# Designing a minibinder for a Saccharibacter Secretin/TonB domain protein

A phenylalanine in a loop, next to a short strand, is the landmark of this site on the Secretin/TonB short N-terminal domain-containing protein from Saccharibacter. All structures and outcomes here are computed predictions, and real binding may differ.

Target: MSLRFIPMIVLIGMSMLAPSAAHAVCSLNQTLPYHYPAQRMDETLQDFAHHSGCFVQISPDALKDHQTASLHGRYRPLTALRRLIRHIPNLRAESTEEGLLVREIRHRT

Starting binder, 66 residues: NSEVYEKLKYEFGGRNLVGADDLIEENPDKILELIEKAEEEGKSKREIRKLIMELLQEEYEKAQQQ

In silico complex, binder last:
């Protein structure tokens, strides 16, 4: 009784179709799922950037000493970023040709 | 490699590039050469930032595919 069938490791390469990863430009129209607790901004934005494919420009001062809000749901990348910082009145998320940017704004105009 | 980070800080006006640290550390010479060449060609900082982001995105894609 030695029927040890080796499971077929076929079709190894088919997961390498790489349809969207091949062009890896931040896709602002692509809706993605996000699941973040409220936590340090540097932790959240690091994972956000890798998950969305969008690098985020942000000043060191804005990045430290802030927490992002929790986020659960499906959003476009810019919308997700705006929701993550929605509780911080002096920060604004924007899109640029270079990706995403979190800008500090002055309270006066 | 602190030289590449100093150059990036200058080009990006003191802002960090969140999500790019591994790529920067894996490709410091490519980034430095790109910046040096673009500066020699007289490109603006905005144009140089765009080139850097395109390079980083390209390197990200390569890392995903092996």

The landmark is target F55, which initially meets binder A20, L23, M53 and L56. Beside it, binder residues 16–18 form a strand that pairs with target residues 56–58. Each mutant is built on the running best, at first the starting binder, and replaces it only if predicted binding improves.

## R49→E

Keep or toss R49→E, going by predicted binding?

Result: Toss; predicted binding worsens. Binder R49, in helix 4, lies against target E98 and forms a salt bridge with it. Glutamate loses both interactions and only grazes target Q57. The likely cost is replacing an attraction between opposite charges with an acid near an acidic loop.

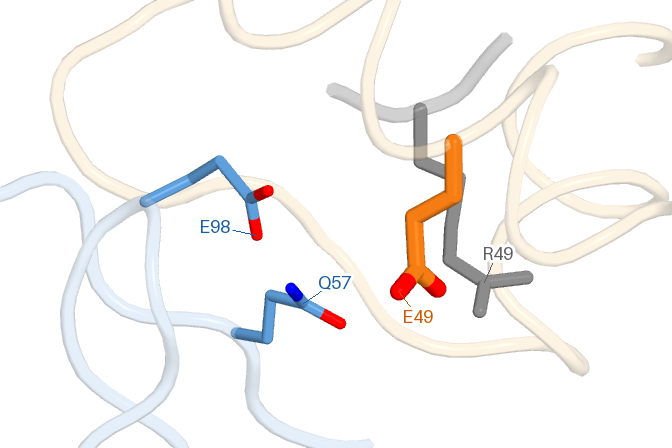
R49→E near target Q57 and E98, with the old side chain gray, the new one orange and target residues blue. These views use one predicted model apiece and draw its polar contacts as dashes; the text follows the consensus of the predictions, so the two can differ.

## M53→I

In the model, does M53→I tighten or loosen the complex?

Result: It tightens the modelled complex and becomes the running best. Both side chains reach from helix 4 to target F55 and E98, while binder L17 shifts from target Q57 to F55. Isoleucine is stiffer than methionine and may fill this space with less loss of flexibility.

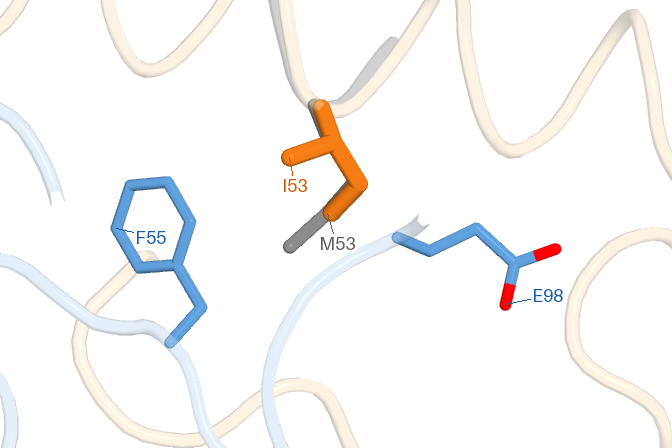
M53→I beside target F55 and E98.

## Y60→F

Would the Y60→F mutant be expected to lose grip on the target?

Result: No, its predicted grip tightens, and it becomes the running best. In the preceding design, this helix 4 tyrosine rests on target A24. Phenylalanine keeps that contact and adds target H50, while binder E61 also reaches A24. Without the hydroxyl, the ring perhaps settles more easily against this surface.

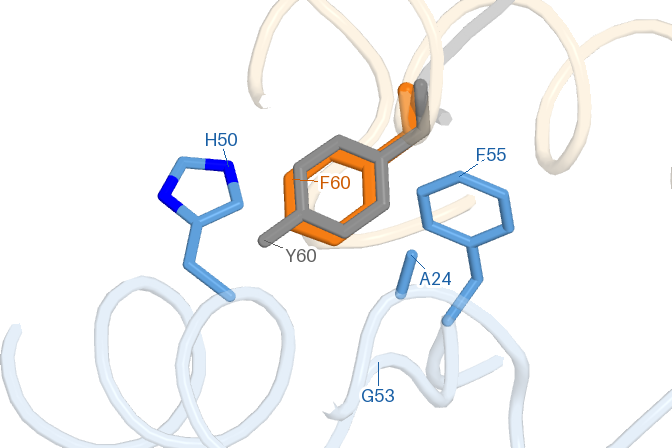
Y60→F with target A24, H50, G53 and F55.

## K50→A and F60→H

Is the K50→A, F60→H mutant predicted to bind better than the running best?

Result: No, it is a poorer predicted binder. Position 50, in helix 4, hardly reaches the target as lysine or alanine. Histidine at 60 keeps target A24 but loses H50, and binder G19 loses its backbone hydrogen bond to that same residue. The smaller, more polar ring is a plausible cause, though the mutations are not separated.

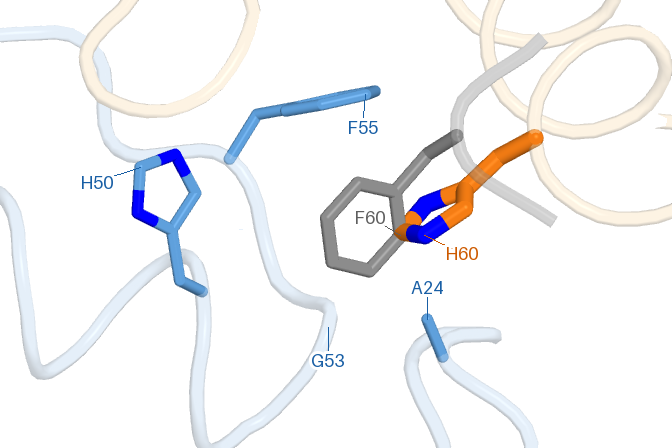
F60→H with target A24, H50, G53 and F55.

## F12→H

Does F12→H favour or disfavour predicted binding?

Result: It strongly disfavours it in the model. Either ring, projecting from helix 1, lies against target Q57, but with histidine the hydrogen bond from binder R15 to that glutamine disappears. The larger, nonpolar ring may support this corner better, although contacts alone do not explain so large a drop.

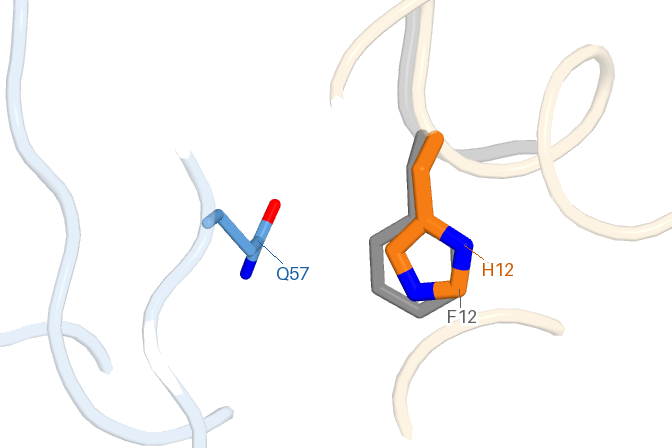
F12→H beside target Q57.

## L56→F and Q57→I

Keep or toss L56→F with Q57→I, according to the model?

Result: Toss; predicted binding weakens. Both positions are in helix 4. Phenylalanine at 56 still meets target F55, while binder position 57 trades F55 for target V25. Binder R15 and G19 lose hydrogen bonds, and binder F60 leaves target H50. Added bulk may displace the helix, but neither mutation can be blamed alone.

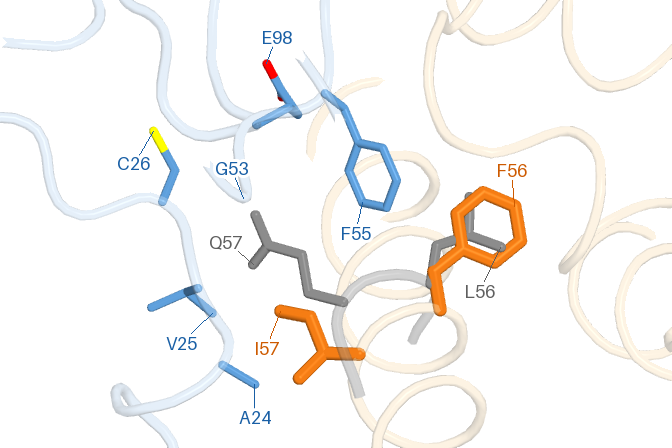
L56→F and Q57→I with target V25, F55 and their surroundings.

## N16→I

Does N16→I tighten or loosen the computed complex?

Result: Neither; the modelled complex is about as stable, so N16 stays. This strand residue bonds to target I58 backbone to backbone, which isoleucine does equally well. Binder R15 loses its hydrogen bond to target Q57, and binder I53 its contact with target F55, so those losses need not be costly.

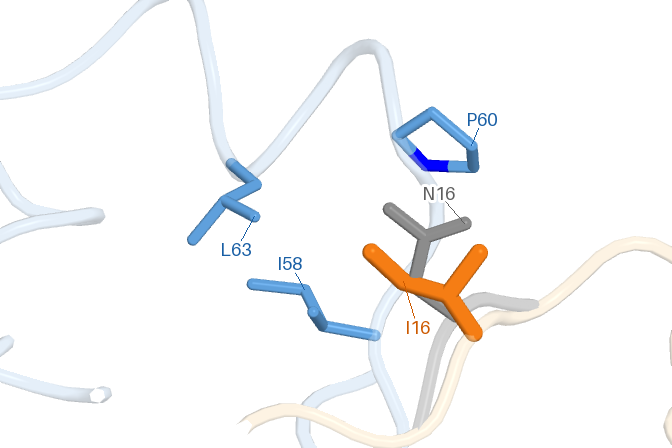
N16→I near target I58, P60 and L63.

## G19→N

If G19→N were made, would its predicted grip loosen?

Result: No, the predicted grip stays about the same, and glycine remains. In the loop after the binder's strand, G19 makes backbone hydrogen bonds to target Q46 and H50. Asparagine gives up the H50 bond, adds a side-chain bond to Q46 and touches target A49, H50 and F55. Gains and losses seem to cancel.

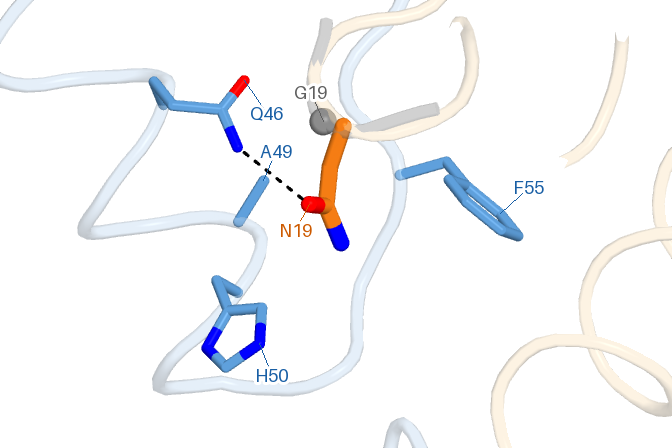
G19→N among target Q46, A49, H50 and F55.

## I52→V and Q57→K

Is the I52→V, Q57→K version a better predicted binder than the running best?

Result: No, they are on par in the model, and neither mutation is kept. Position 52, in helix 4, has no lasting target contact either way. Lysine at binder position 57 meets target V25 instead of F55, and binder F60 also reaches V25. The pair apparently exchanges comparable contacts.

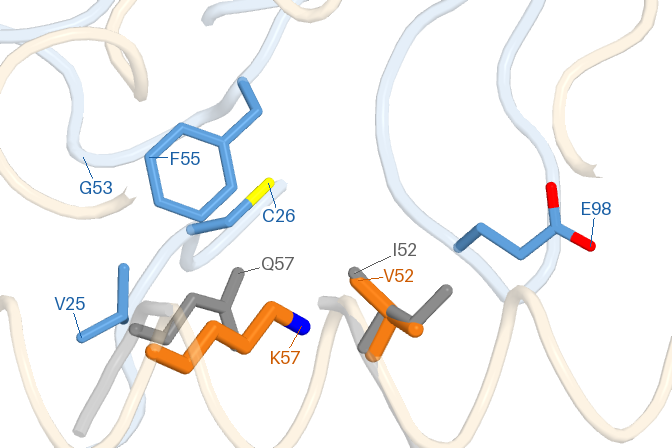
I52→V and Q57→K with target V25, F55 and their surroundings.

## R49→L and F60→Y

Do R49→L and F60→Y favour or disfavour computed binding?

Result: They disfavour it heavily in the prediction. Leucine cannot form the salt bridge to target E98. Tyrosine moves from target A24 and H50 to V25 and G53, hydrogen bonding to the H50 backbone. A new salt bridge between binder K50 and target E97 does not make up the difference. Both mutations probably contribute, given the earlier single mutants at these positions.

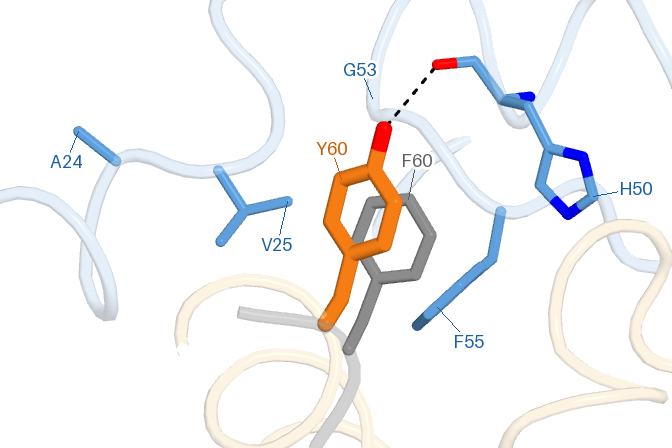
F60→Y with target A24, V25, H50, G53 and F55.

## E61→V and Q64→I

Keep or toss E61→V with Q64→I, by predicted binding?

Result: Either would do; predicted binding is essentially unaffected, so the running best stands. Near the end of helix 4, binder E61 touches target A24 and binder Q64 skims it. Valine only brushes target A22 and V25, and isoleucine makes no steady contact. These hydrophobic groups seem to find little to bury against.

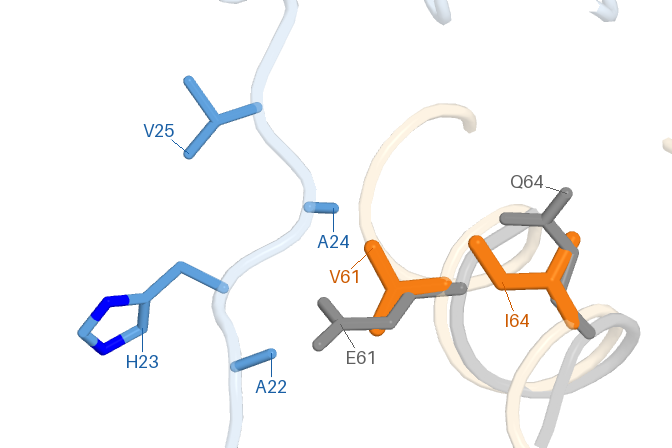
E61→V and Q64→I near target A22, H23, A24 and V25.

## I31→V and F60→Y

In the model, do I31→V and F60→Y tighten or loosen the complex?

Result: They loosen the modelled complex greatly. Position 31, in helix 3, stays clear of the target. Tyrosine touches target H50 and bonds to its backbone, but loses target A24. Again, that hydrogen bond brings no predicted advantage over phenylalanine, though the valine might also disturb the binder's own packing.

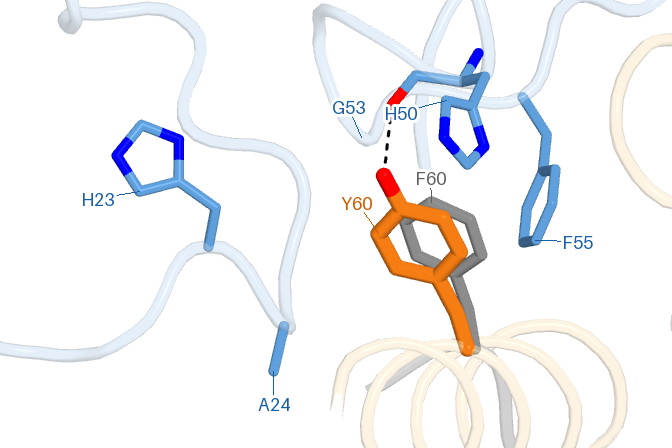
F60→Y with target H23, A24, H50, G53 and F55.

## A20→M and I53→V

Would the A20→M, I53→V mutant be expected to lose grip?

Result: Yes, its predicted grip loosens sharply. Methionine, in helix 2, touches target F55 as alanine does. The shorter valine keeps target E98 but loses F55, as does binder L23. Enlarging one side chain while shrinking another probably spoils the fit around the ring; their separate shares are unknown.

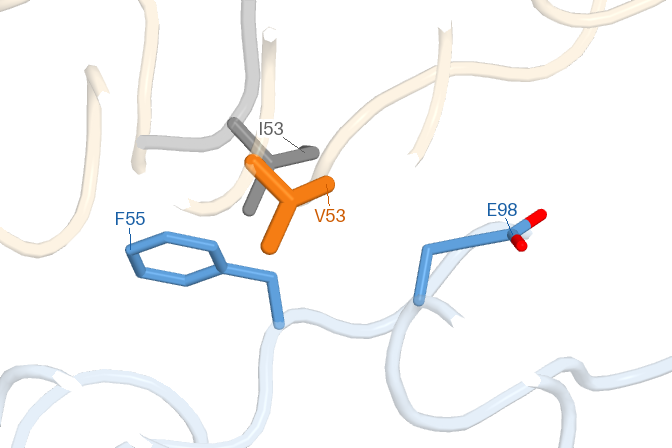
I53→V beside target F55 and E98.

## V18→Y and R46→K

Does the model rate V18→Y with R46→K above the running best?

Result: No, it is a far poorer predicted binder. From the strand, binder V18 nestles among target L45, V56 and L63. Tyrosine keeps the backbone bond to V56 but loses L63, spreading to target D42, Q46 and I58. It may be too large for this hydrophobic recess. Position 46, in binder helix 4, also loses its faint contact with target E97.

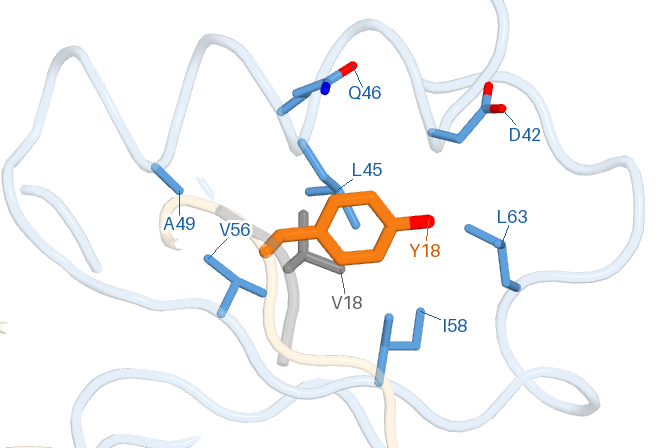
V18→Y among target D42, L45, Q46, V56, I58 and L63.

## N16→S

Does N16→S favour or disfavour binding in the prediction?

Result: Neither, it seems, and N16 stays. Serine preserves the backbone hydrogen bond to target I58. With asparagine, isoleucine and serine faring alike, this position appears to work through its main chain.

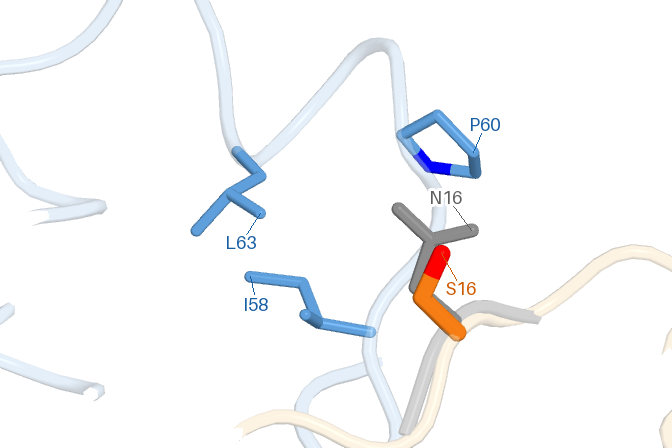
N16→S near target I58, P60 and L63.

## V18→A and R46→K

Keep or toss V18→A with R46→K, on computed binding?

Result: Toss; predicted binding is much worse. Alanine retains target L45 and V56 but falls short of L63, probably underfilling the recess. Lysine gains a salt bridge to target E97, while binder R49 loses its own to target E98. Both position 18 mutants include R46→K, so valine's importance remains an inference.

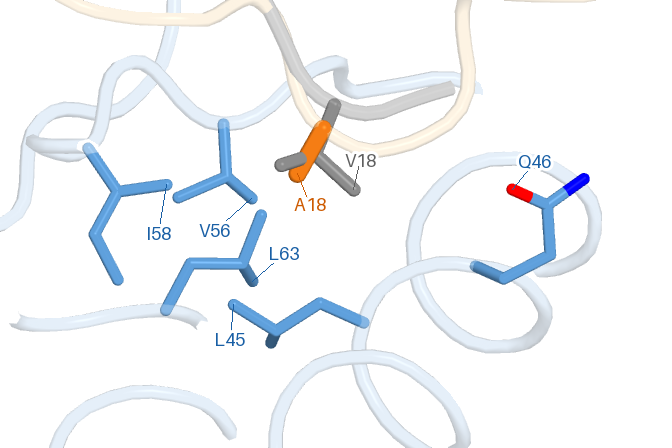
V18→A among target L45, Q46, V56, I58 and L63.

## K50→E

Does K50→E tighten or loosen the modelled complex?

Result: Neither; predicted binding is about unchanged, and K50 stays. Lysine only skirts target E97 and E98. Glutamate touches E98 and brings negative charge close to both, without the penalty seen at binder position 49. Perhaps water screens the repulsion at this more peripheral position.

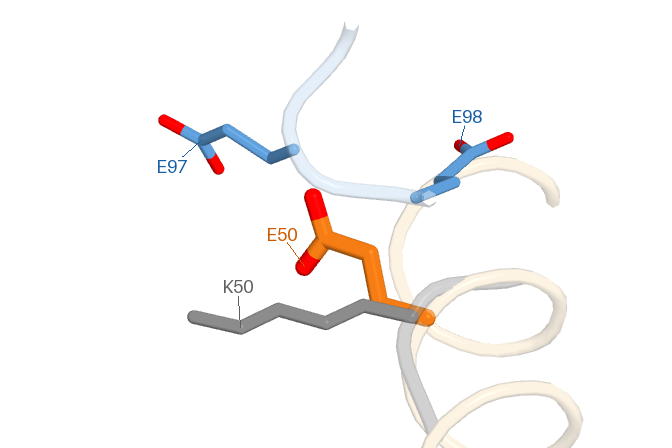
K50→E near target E97 and E98.

## D21→E and E61→A

Would D21→E with E61→A be expected to lose grip on the target?

Result: No, its predicted grip tightens, making it the running best. In helix 2, binder D21 has no steady target contact, whereas glutamate just reaches target Q46. Alanine at 61 gives up target A24 and lightly brushes target A21 and V25. Binder V18 gains target Q46, and binder F60 gains target V25. The benefit may come from this resettling, and neither mutation can claim it alone.

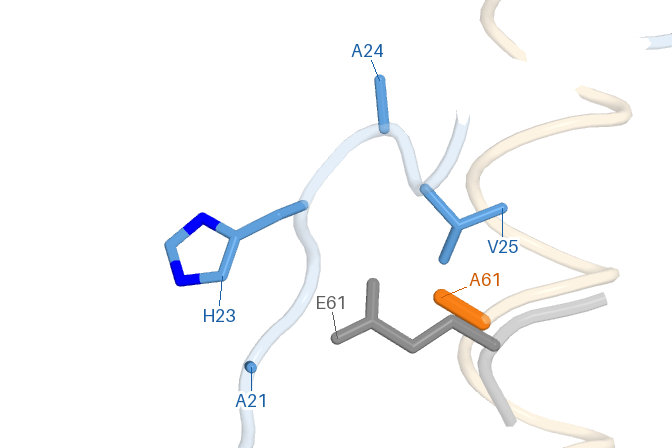
E61→A near target A21, H23, A24 and V25.

## The final design

The best design overall carries D21→E, M53→I, Y60→F and E61→A. Its predicted binding is far better than the starting binder's, and its interface is modelled with confidence.

Final binder: NSEVYEKLKYEFGGRNLVGAEDLIEENPDKILELIEKAEEEGKSKREIRKLIIELLQEEFAKAQQQ

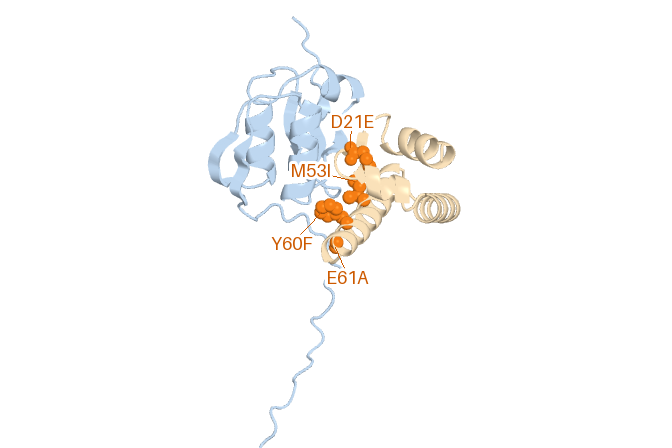
The final complex, with the target pale blue, the binder pale orange and side chains that differ from the start as orange spheres.

## What this target wants

The predictions favour a binder strand paired with target V56 and I58. Binder position 16 tolerates varied side chains, while 18 seems to need a compact hydrophobic one, such as valine, for target L45, V56 and L63. Nearby, binder F12 and R15 lie against target Q57.

Around target F55, the model favours close nonpolar packing from binder A20, L23 and L56. Isoleucine is preferred at binder position 53, although its steady partner in the final model is target E98. Binder position 60 does best with phenylalanine, against target V25, H50 and G53.

For the target's acidic loop, the predictions favour arginine at binder position 49, paired with E98. Binder R46 also bridges to target E97 in the final model, while binder position 50 accepts either charge.

They argue against an acid at binder position 49, histidine at 12 and tyrosine at 60. Less certainly, because the evidence comes from paired mutations, they discourage histidine at 60, resizing position 18 and reshaping the side chains around target F55. An extra hydrogen bond or salt bridge is no guarantee of better predicted binding.